# Tuning an antibody against an arabinanase domain protein

The target is an extracellular endo-alpha-(1->5)-L-arabinanase C-terminal domain-containing protein from unclassified Gemmatimonadota: MRPLLLSTIVLATAYAGAASAQNIKRSDLAGTWEVKTDSGVASVIRVSANGKRWTLAFAGRKPIALRVVASGGDSIVLQAGRFPSVLRPGQTVTRLREVGHFTGDAVTGTYEAHYAKGGVLNGTFSGTRKTK

The starting binder is an antibody Fv: VH: DVQLQESGPSLVKPSQTLSLTCSVTGDTKTINDWSWIRKFPGNRLEYMGYVFDPDYSEYNPSLKSRISITRDTSKNQYYLDLNSVTTEDTATYYCANGDLEYWGQGTLVTVSA VL: DIVLTQSPATLSVTPGNSVSLSCRASQSVGSDLHWYQQKSHESPRLLIKAASTRASGIPSRFSGSGSGTDFTLSINSVETEDFGMYFCQQDSTTLPTFGGGTKLEIK

Structure prediction before any mutation:
């Protein structure tokens, strides 16, 4: 059971030889993604029909913009600006960077949260798409 | 198979607020953002902004504090409010979906004293 | 803002001839460049999406090419219904921009 490549085939190798890597089409990610971090923080990511507009919303909070910075293979690099921290009440995250690896209706990834007082919190997240 | 239709006044006086409604019918299950665009005399198109479900909006910086785009999902309606209009806001106004594939027929709004 | 410069501003053509319309972006938009036709008193109609993909119902005489900053719309054997305005549009950013348009008119 093994490591996911930037392309989607997990990777027990097929008898038919190596599959080509496939780049993700951002329009294939349209819909609503329920996401949870390794620390249990839940959020919702919404993706527009053509995959160009993304938002992030934590429970009980208004959505914020989530900007696509790069994409390739199975991966999307996302960035959000300033918002009040969920994990550190009273502190402000000035930049959140996420790298998501998308396969079908599943996503896994890593994040870096940069704080106004300094410091960087790193972690992982996973999630599933609820609507297409 | 989505249909959009603009409605609202065709004549607005300077300094007033221009308010338009976009009514949407058809299968919108895969559409979650909605745009307003205008065409000036002389065929120049300007993207004005969008609302993205749920309630997230982004606007052309040139229209900044004057513009609001909102929605009422229970009515399948989307709204444009443009404050403090001048004669330079005279244009044909269109609503469209987020990837600009489906457009309304457009409504001409003249701003004149 | 990403500026799209279309040329020529006006293109006169006899029906049956082929034409090419140019759109140049001030910075790379990848393949996020789309083409629209707008006839008098109509709303814009999507012709080509993502630089080269014809939209549904668009005749095969329309084709698009290019990437990055330089894009072309080609119309093979122009028909009388093809006269009107043509616009390019980019959406590599969350706020799209449009080109100034090319008027295709009968010679």
């Amino acid at each position: 059971m093994r490591p996911l490549l930037l392309s989607t085939i997990v990777l027990a190798t097929a008898y038919a030889g190596a599959a080509s890597a496939q780049n993700i089409k951002r329009s294939d990610l349209a819909g609503t993604w329920e996401v949870k971090t390794d620390s249990g923080v839940a959020s919702v990511i919404r993706v527009s029909a053509n995959g160009k507009r993304w938002t992030l919303a934590f429970a009980g909070r208004k959505p914020i913009a989530l900007r696509v910075v790069a994409s390739g293979g199975d991966s999307i690099v996302l960035q959000a600006g300033r918002f009040p921290s969920v994990l550190r009440p009273g502190q402000t995250v000035t930049r959140l960077r996420e790298v998501g690896h998308f396969t079908g209706d599943a996503v896994t990834g890593t994040y870096e949260a940069h704080y106004a007082k300094g410091g960087v919190l790193n972690g992982t997240f996973s999630g599933t798409r609820k609507t297409k | 198979d989505v249909q959009l239709q603009e409605s609202g006044p065709s004549l607005v006086k300077p300094s007033q607020t221009l308010s338009l409604t976009c009514s949407v019918t058809g299968d919108t299950k895969t559409i979650n953002d909605w745009s307003w665009i205008r065409k000036f005399p002389g065929n120049r198109l300007e993207y004005m902004g969008y609302v993205f479900d749920p309630d997230y909006s982004e606007y052309n910086p040139s229209l900044k504090s004057r513009i609001s785009i909102t929605r009422d999902t229970s009515k399948n309606q989307y709204y444009l409010d443009l404050n403090s209009v001048t004669t330079e806001d005279t244009a044909t106004y269109y609503c469209a979906n987020g990837d600009l594939e489906y457009w309304g027929q457009g409504t001409l709004v003249t701003v004149s004293a | 803002d990403i500026v799209l410069t279309q040329s020529p501003a006006t293109l006169s053509v006899t029906p049956g001839n082929s034409v090419s319309l140019s759109c140049r972006a001030s910075q790379s938009v990848g393949s996020d460049l789309h083409w629209y036709q707008q006839k008098s008193h109509e709303s814009p109609r999507l012709l080509i999406k993502a630089a080269s993909t014809r939209a549904s119902g668009i005749p095969s005489r329309f084709s698009g090419s290019g990437s990055g900053t330089d894009f072309t719309l080609s119309i093979n054997s122009v028909e009388t219904e093809d006269f009107g305005m043509y616009f390019c549009q980019q959406d590599s950013t969350t706020l799209p921009t449009f080109g100034g348009g090319t008027k295709l008119e009968i010679k």

The site combines strands bearing the target's Arg46 and Thr55 with loops spanning Ser48 to Arg53 and Pro63 to Ala65. The binder meets it with heavy-chain aromatic rings and with aspartates that pair with the target's Lys52 and Arg53. Numbering is sequential along each chain.

All structures and binding effects here are computed predictions, not laboratory measurements. Each mutant is compared with its parent, the best design so far.

## 1. Heavy-chain position 52

Is changing heavy-chain phenylalanine 52 to tryptophan likely to gain or lose affinity? A large loss is predicted. The phenylalanine rests against the target's Arg46 to Ser48 and Arg53 to Thr55. The mutant cannot be placed reliably, perhaps because a double ring suits this space poorly.

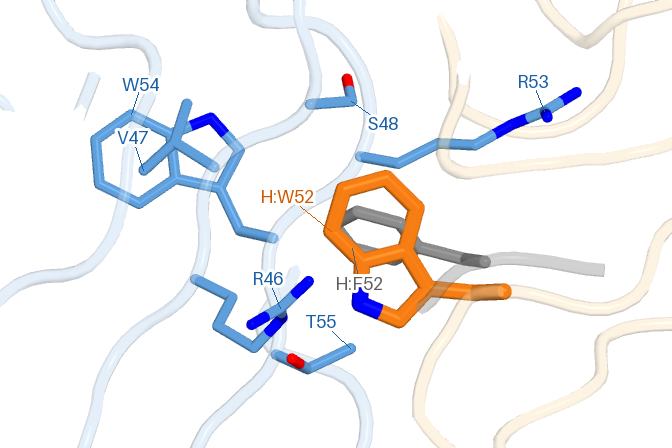
Heavy-chain phenylalanine 52 (gray) to tryptophan (orange), with target Arg46 to Ser48 and Arg53 to Thr55 (blue). These views use one predicted model apiece and draw its polar contacts as dashes; the text goes by what most predictions agree on, which may be fewer bonds.

## 2. Heavy-chain 52, light-chain 32 and 94

What would you expect from heavy-chain phenylalanine 52 to tyrosine, with light-chain aspartate 32 to glutamate and threonine 94 to asparagine? Binding is expected to weaken greatly. In the parent, light-chain Asp32 forms a salt bridge with target Lys52, and light-chain Thr94 makes a backbone hydrogen bond with target Arg53. The mutant's arrangement is uncertain, and no single mutation can be blamed.

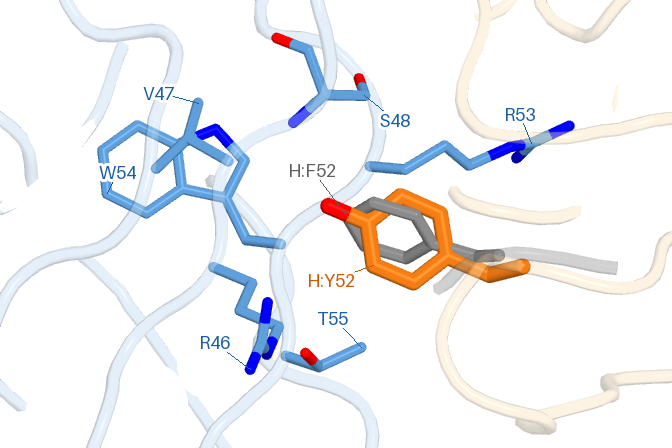
Heavy-chain phenylalanine 52 to tyrosine, with target Arg46, Ser48, Arg53 and Thr55.

## 3. Light-chain position 91

Is binding enhanced by light-chain aspartate 91 to asparagine? No, it is predicted to fall sharply. The aspartate forms a salt bridge with target Lys52, which a neutral amide cannot do. That charge may matter in this parent, though the mutant yields no dependable complex to inspect.

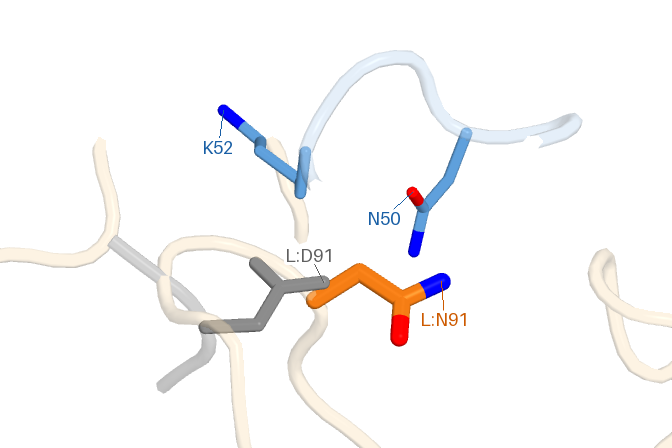
Light-chain aspartate 91 to asparagine, with target Asn50 and Lys52.

## 4. Heavy-chain 32 and 101, light-chain 91

Does the antibody bind better with heavy-chain asparagine 32 to aspartate and glutamate 101 to leucine, plus light-chain aspartate 91 to glycine? Yes, predicted binding improves, and this mutant becomes the parent.

Heavy-chain Asp32 lies against target Ser48 and Ala49, keeping the hydrogen bond to the Ala49 backbone but losing the one to Val47. Heavy-chain residue 101 makes no lasting target contact in either form. Light-chain Gly91 exchanges the salt bridge to target Lys52 for a backbone hydrogen bond, so that bridge is dispensable here. Nearby packing also changes, and the gain cannot be assigned to one mutation.

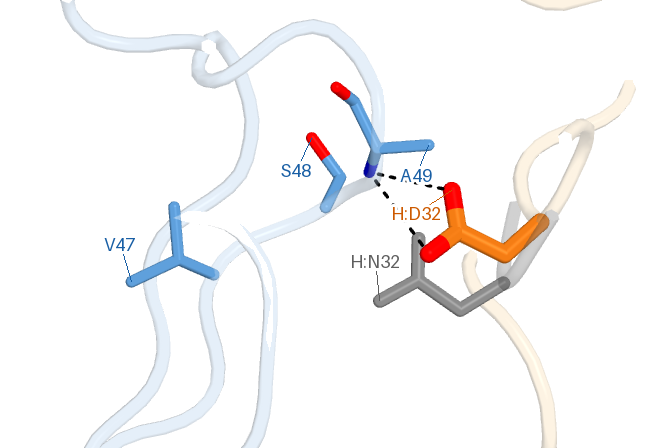
Heavy-chain asparagine 32 to aspartate, with target Val47, Ser48 and Ala49.

## 5. Heavy-chain position 32

Is affinity likely to rise or fall with heavy-chain aspartate 32 to lysine? It is predicted to fall steeply, with no trustworthy bound structure. A long, positive side chain probably cannot reproduce aspartate's hydrogen bond to target Ala49, and this basic site may repel it.

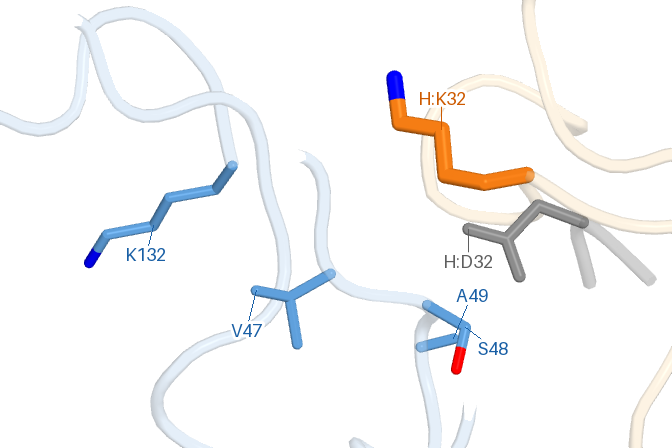
Heavy-chain aspartate 32 to lysine, with target Val47, Ser48, Ala49 and Lys132.

## 6. Heavy-chain position 56

What, if anything, should heavy-chain tyrosine 56 to phenylalanine do to binding? It is expected to strengthen it, and the mutation is carried forward. Both rings cover the target's Thr55, Pro63, Ile64 and Ala65. This largely nonpolar patch may prefer a ring without a hydroxyl, which is costly to withdraw from water.

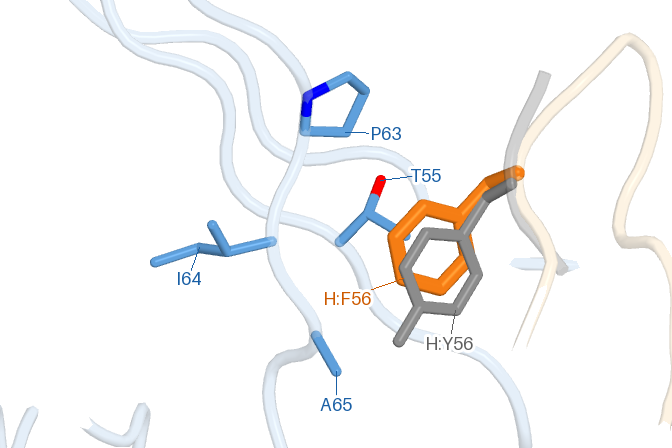
Heavy-chain tyrosine 56 to phenylalanine, with target Thr55, Pro63, Ile64 and Ala65.

## 7. Heavy-chain positions 52 to 54

Is binding enhanced by heavy-chain phenylalanine 52 to tryptophan, aspartate 53 to isoleucine and proline 54 to aspartate? No, modelled binding is greatly diminished. All three original residues border target Arg46, with heavy-chain Asp53 making a backbone hydrogen bond. The mutant's placement is unresolved, and the tryptophan, already harmful alone, may be explanation enough.

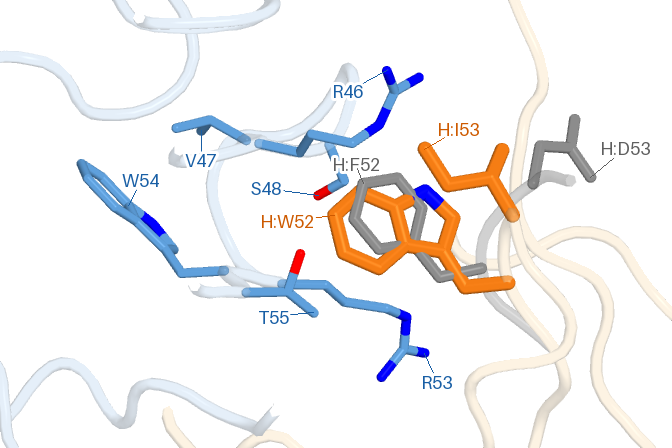
Heavy-chain phenylalanine 52 to tryptophan and aspartate 53 to isoleucine, with target Arg46, Ser48, Arg53 and Thr55.

## 8. Heavy-chain position 32

Does the antibody bind better with heavy-chain aspartate 32 to glycine? No, it is predicted to bind far worse. Glycine loses the contacts with target Ser48 and Ala49, and the binder shifts. This suggests that the aspartate helps hold the antibody in position.

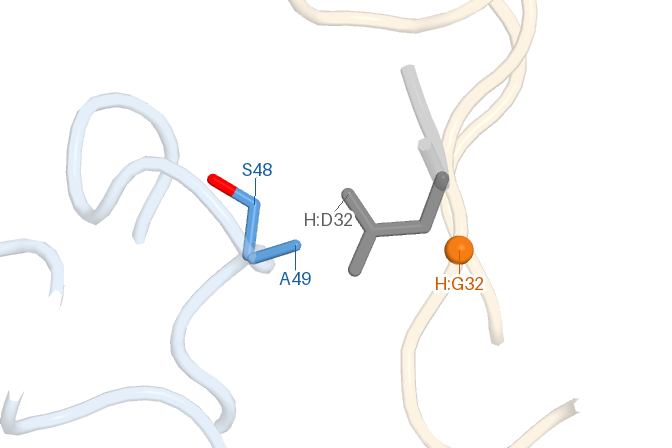
Heavy-chain aspartate 32 to glycine, with target Ser48 and Ala49.

## 9. Heavy-chain position 52

Is heavy-chain phenylalanine 52 to tyrosine, on its own, likely to gain or lose affinity? The computed loss is large, and no convincing complex emerges. The space bounded by target Arg46, Ser48, Arg53 and Thr55 apparently cannot accommodate even an added hydroxyl.

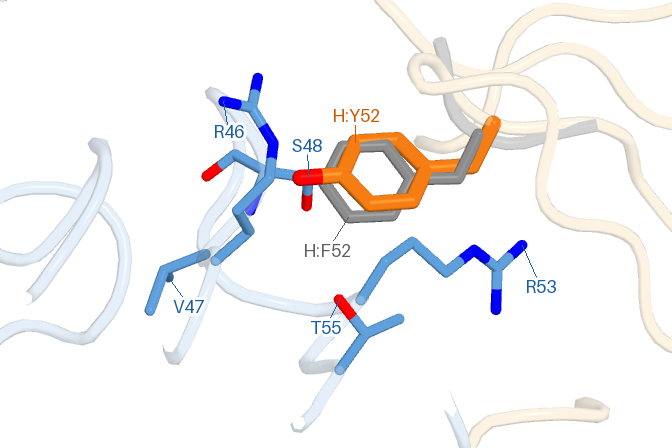
Heavy-chain phenylalanine 52 to tyrosine, with target Arg46, Val47, Ser48, Arg53 and Thr55.

## 10. Heavy-chain 56 and 99, light-chain 94

What would you expect from heavy-chain phenylalanine 56 to threonine and aspartate 99 to asparagine, with light-chain threonine 94 to methionine? Much weaker binding is predicted. The mutations remove the ring over target Pro63 to Ala65 and alter hydrogen-bond partners of target Asn50 and Arg53. Any could contribute, and the mutant's structure is too uncertain to say which.

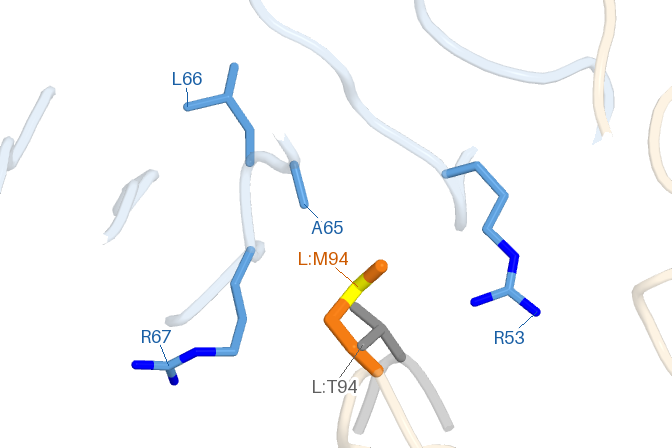
Light-chain threonine 94 to methionine, overlaid on the parent's pose, with target Arg53, Ala65, Leu66 and Arg67.

## 11. Heavy-chain position 50

Is binding enhanced by heavy-chain tyrosine 50 to phenylalanine? Yes, an enhancement is predicted, making this the new parent. Either ring lies against target Arg53, so the hydroxyl seems unnecessary. Light-chain Thr94 also gains contact with target Arg67, which may help.

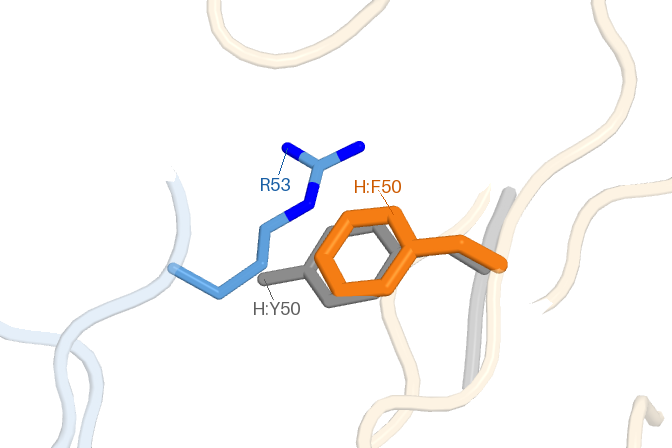
Heavy-chain tyrosine 50 to phenylalanine, with target Arg53.

## 12. Heavy-chain positions 32, 52 and 53

Does the antibody bind better with heavy-chain aspartate 32 to glutamate, phenylalanine 52 to tryptophan and aspartate 53 to glutamate? No, predicted binding is far worse. Yet heavy-chain Glu32 keeps its contacts, the tryptophan also reaches target Val47 and Trp54, and heavy-chain Glu53 forms a salt bridge with target Arg46. Packing against target Asn50 and Arg67 is lost elsewhere, but the contacts do not readily explain so large a drop.

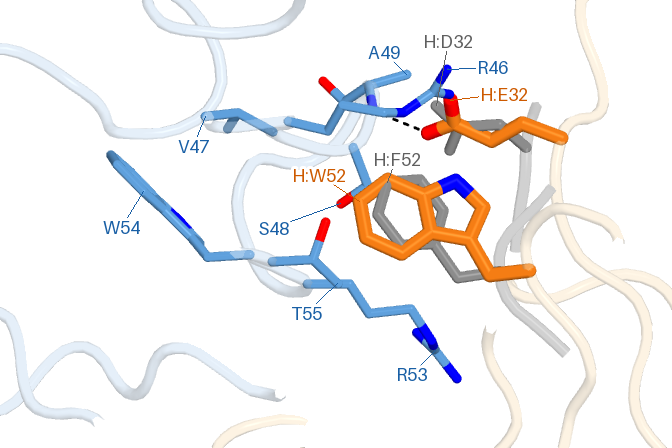
Heavy-chain phenylalanine 52 to tryptophan and aspartate 32 to glutamate, with target Arg46 to Ala49 and Arg53 to Thr55.

## 13. Light-chain position 91

Is light-chain glycine 91 to asparagine likely to gain or lose affinity? Probably neither, as predicted affinity holds, and the parent keeps glycine. Both residues only graze target Lys52. Asparagine was costly when it replaced aspartate in the starting design, so its effect seems to depend on what it replaces and on the surrounding sequence.

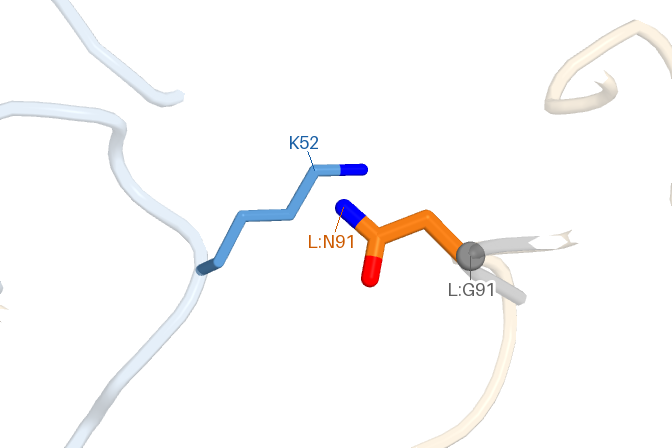
Light-chain glycine 91 to asparagine, with target Lys52.

## 14. Heavy-chain position 53

What should heavy-chain aspartate 53 to tryptophan do to binding? It is expected to weaken it greatly. The backbone hydrogen bond with target Arg46 gives way to simple packing. A bulky, neutral ring is probably a poor substitute for a small acid beside this arginine.

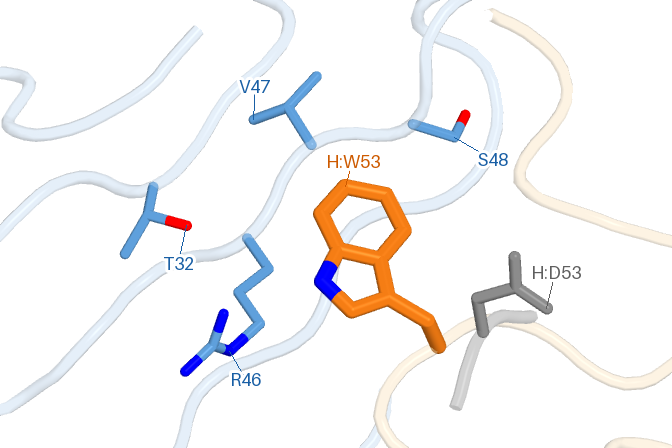
Heavy-chain aspartate 53 to tryptophan, with target Thr32, Arg46, Val47 and Ser48.

## 15. Heavy-chain position 30

Is binding enhanced by heavy-chain threonine 30 to valine? No, modelled binding is diminished, and threonine stays. A methyl replaces a hydroxyl, but both residues merely brush target Ala49, so the contacts leave the loss unexplained.

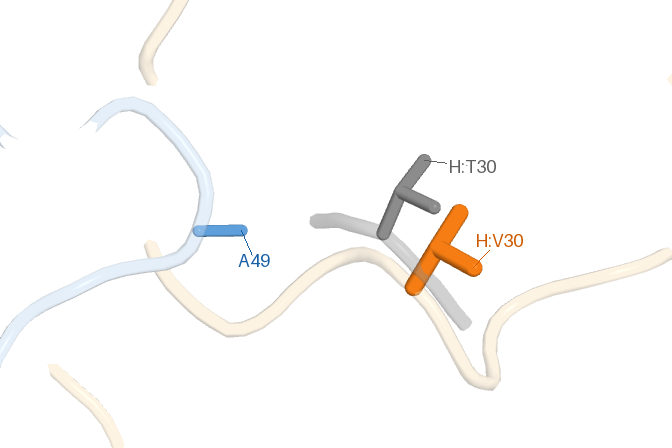
Heavy-chain threonine 30 to valine, with target Ala49.

## What this target wants

The best design is mutant 11, predicted to bind far better than the start, with a confidently modelled interface: VH: DVQLQESGPSLVKPSQTLSLTCSVTGDTKTIDDWSWIRKFPGNRLEYMGFVFDPDFSEYNPSLKSRISITRDTSKNQYYLDLNSVTTEDTATYYCANGDLLYWGQGTLVTVSA VL: DIVLTQSPATLSVTPGNSVSLSCRASQSVGSDLHWYQQKSHESPRLLIKAASTRASGIPSRFSGSGSGTDFTLSINSVETEDFGMYFCQQGSTTLPTFGGGTKLEIK

It carries heavy-chain Asp32, Phe50, Phe56 and Leu101, and light-chain Gly91.

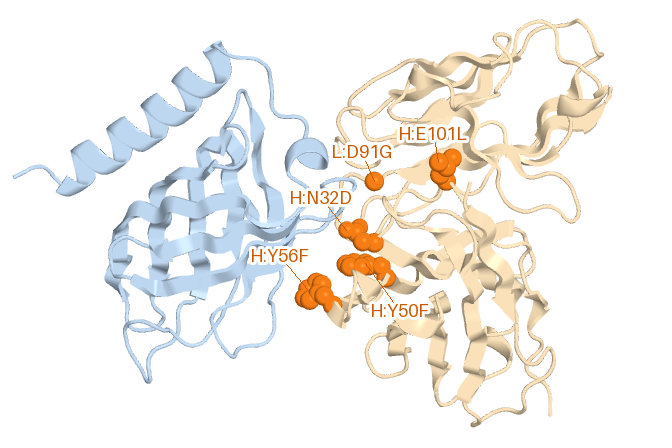
The final complex, with the target pale blue, the binder pale orange and the changed side chains as orange spheres.

The predictions favor phenylalanine at three heavy-chain positions: 50 against target Arg53, 52 among target Arg46, Ser48, Arg53 and Thr55, and 56 over target Thr55 and Pro63 to Ala65. Tyrosine fares worse at each. They also favor short acids at heavy-chain 32, by the target's Ala49 backbone, and heavy-chain 53, by target Arg46.

Other acids complete the modelled interface, though none is tested alone. Heavy-chain Asp33, Glu58 and Asp99 meet target Arg53, Arg67 and Asn50 respectively, and light-chain Asp32 pairs with target Lys52. In this setting, light-chain 91 accepts glycine or asparagine.

The predictions argue against enlarging heavy-chain Phe52, and against lysine or glycine at heavy-chain 32, tryptophan at heavy-chain 53 and valine at heavy-chain 30.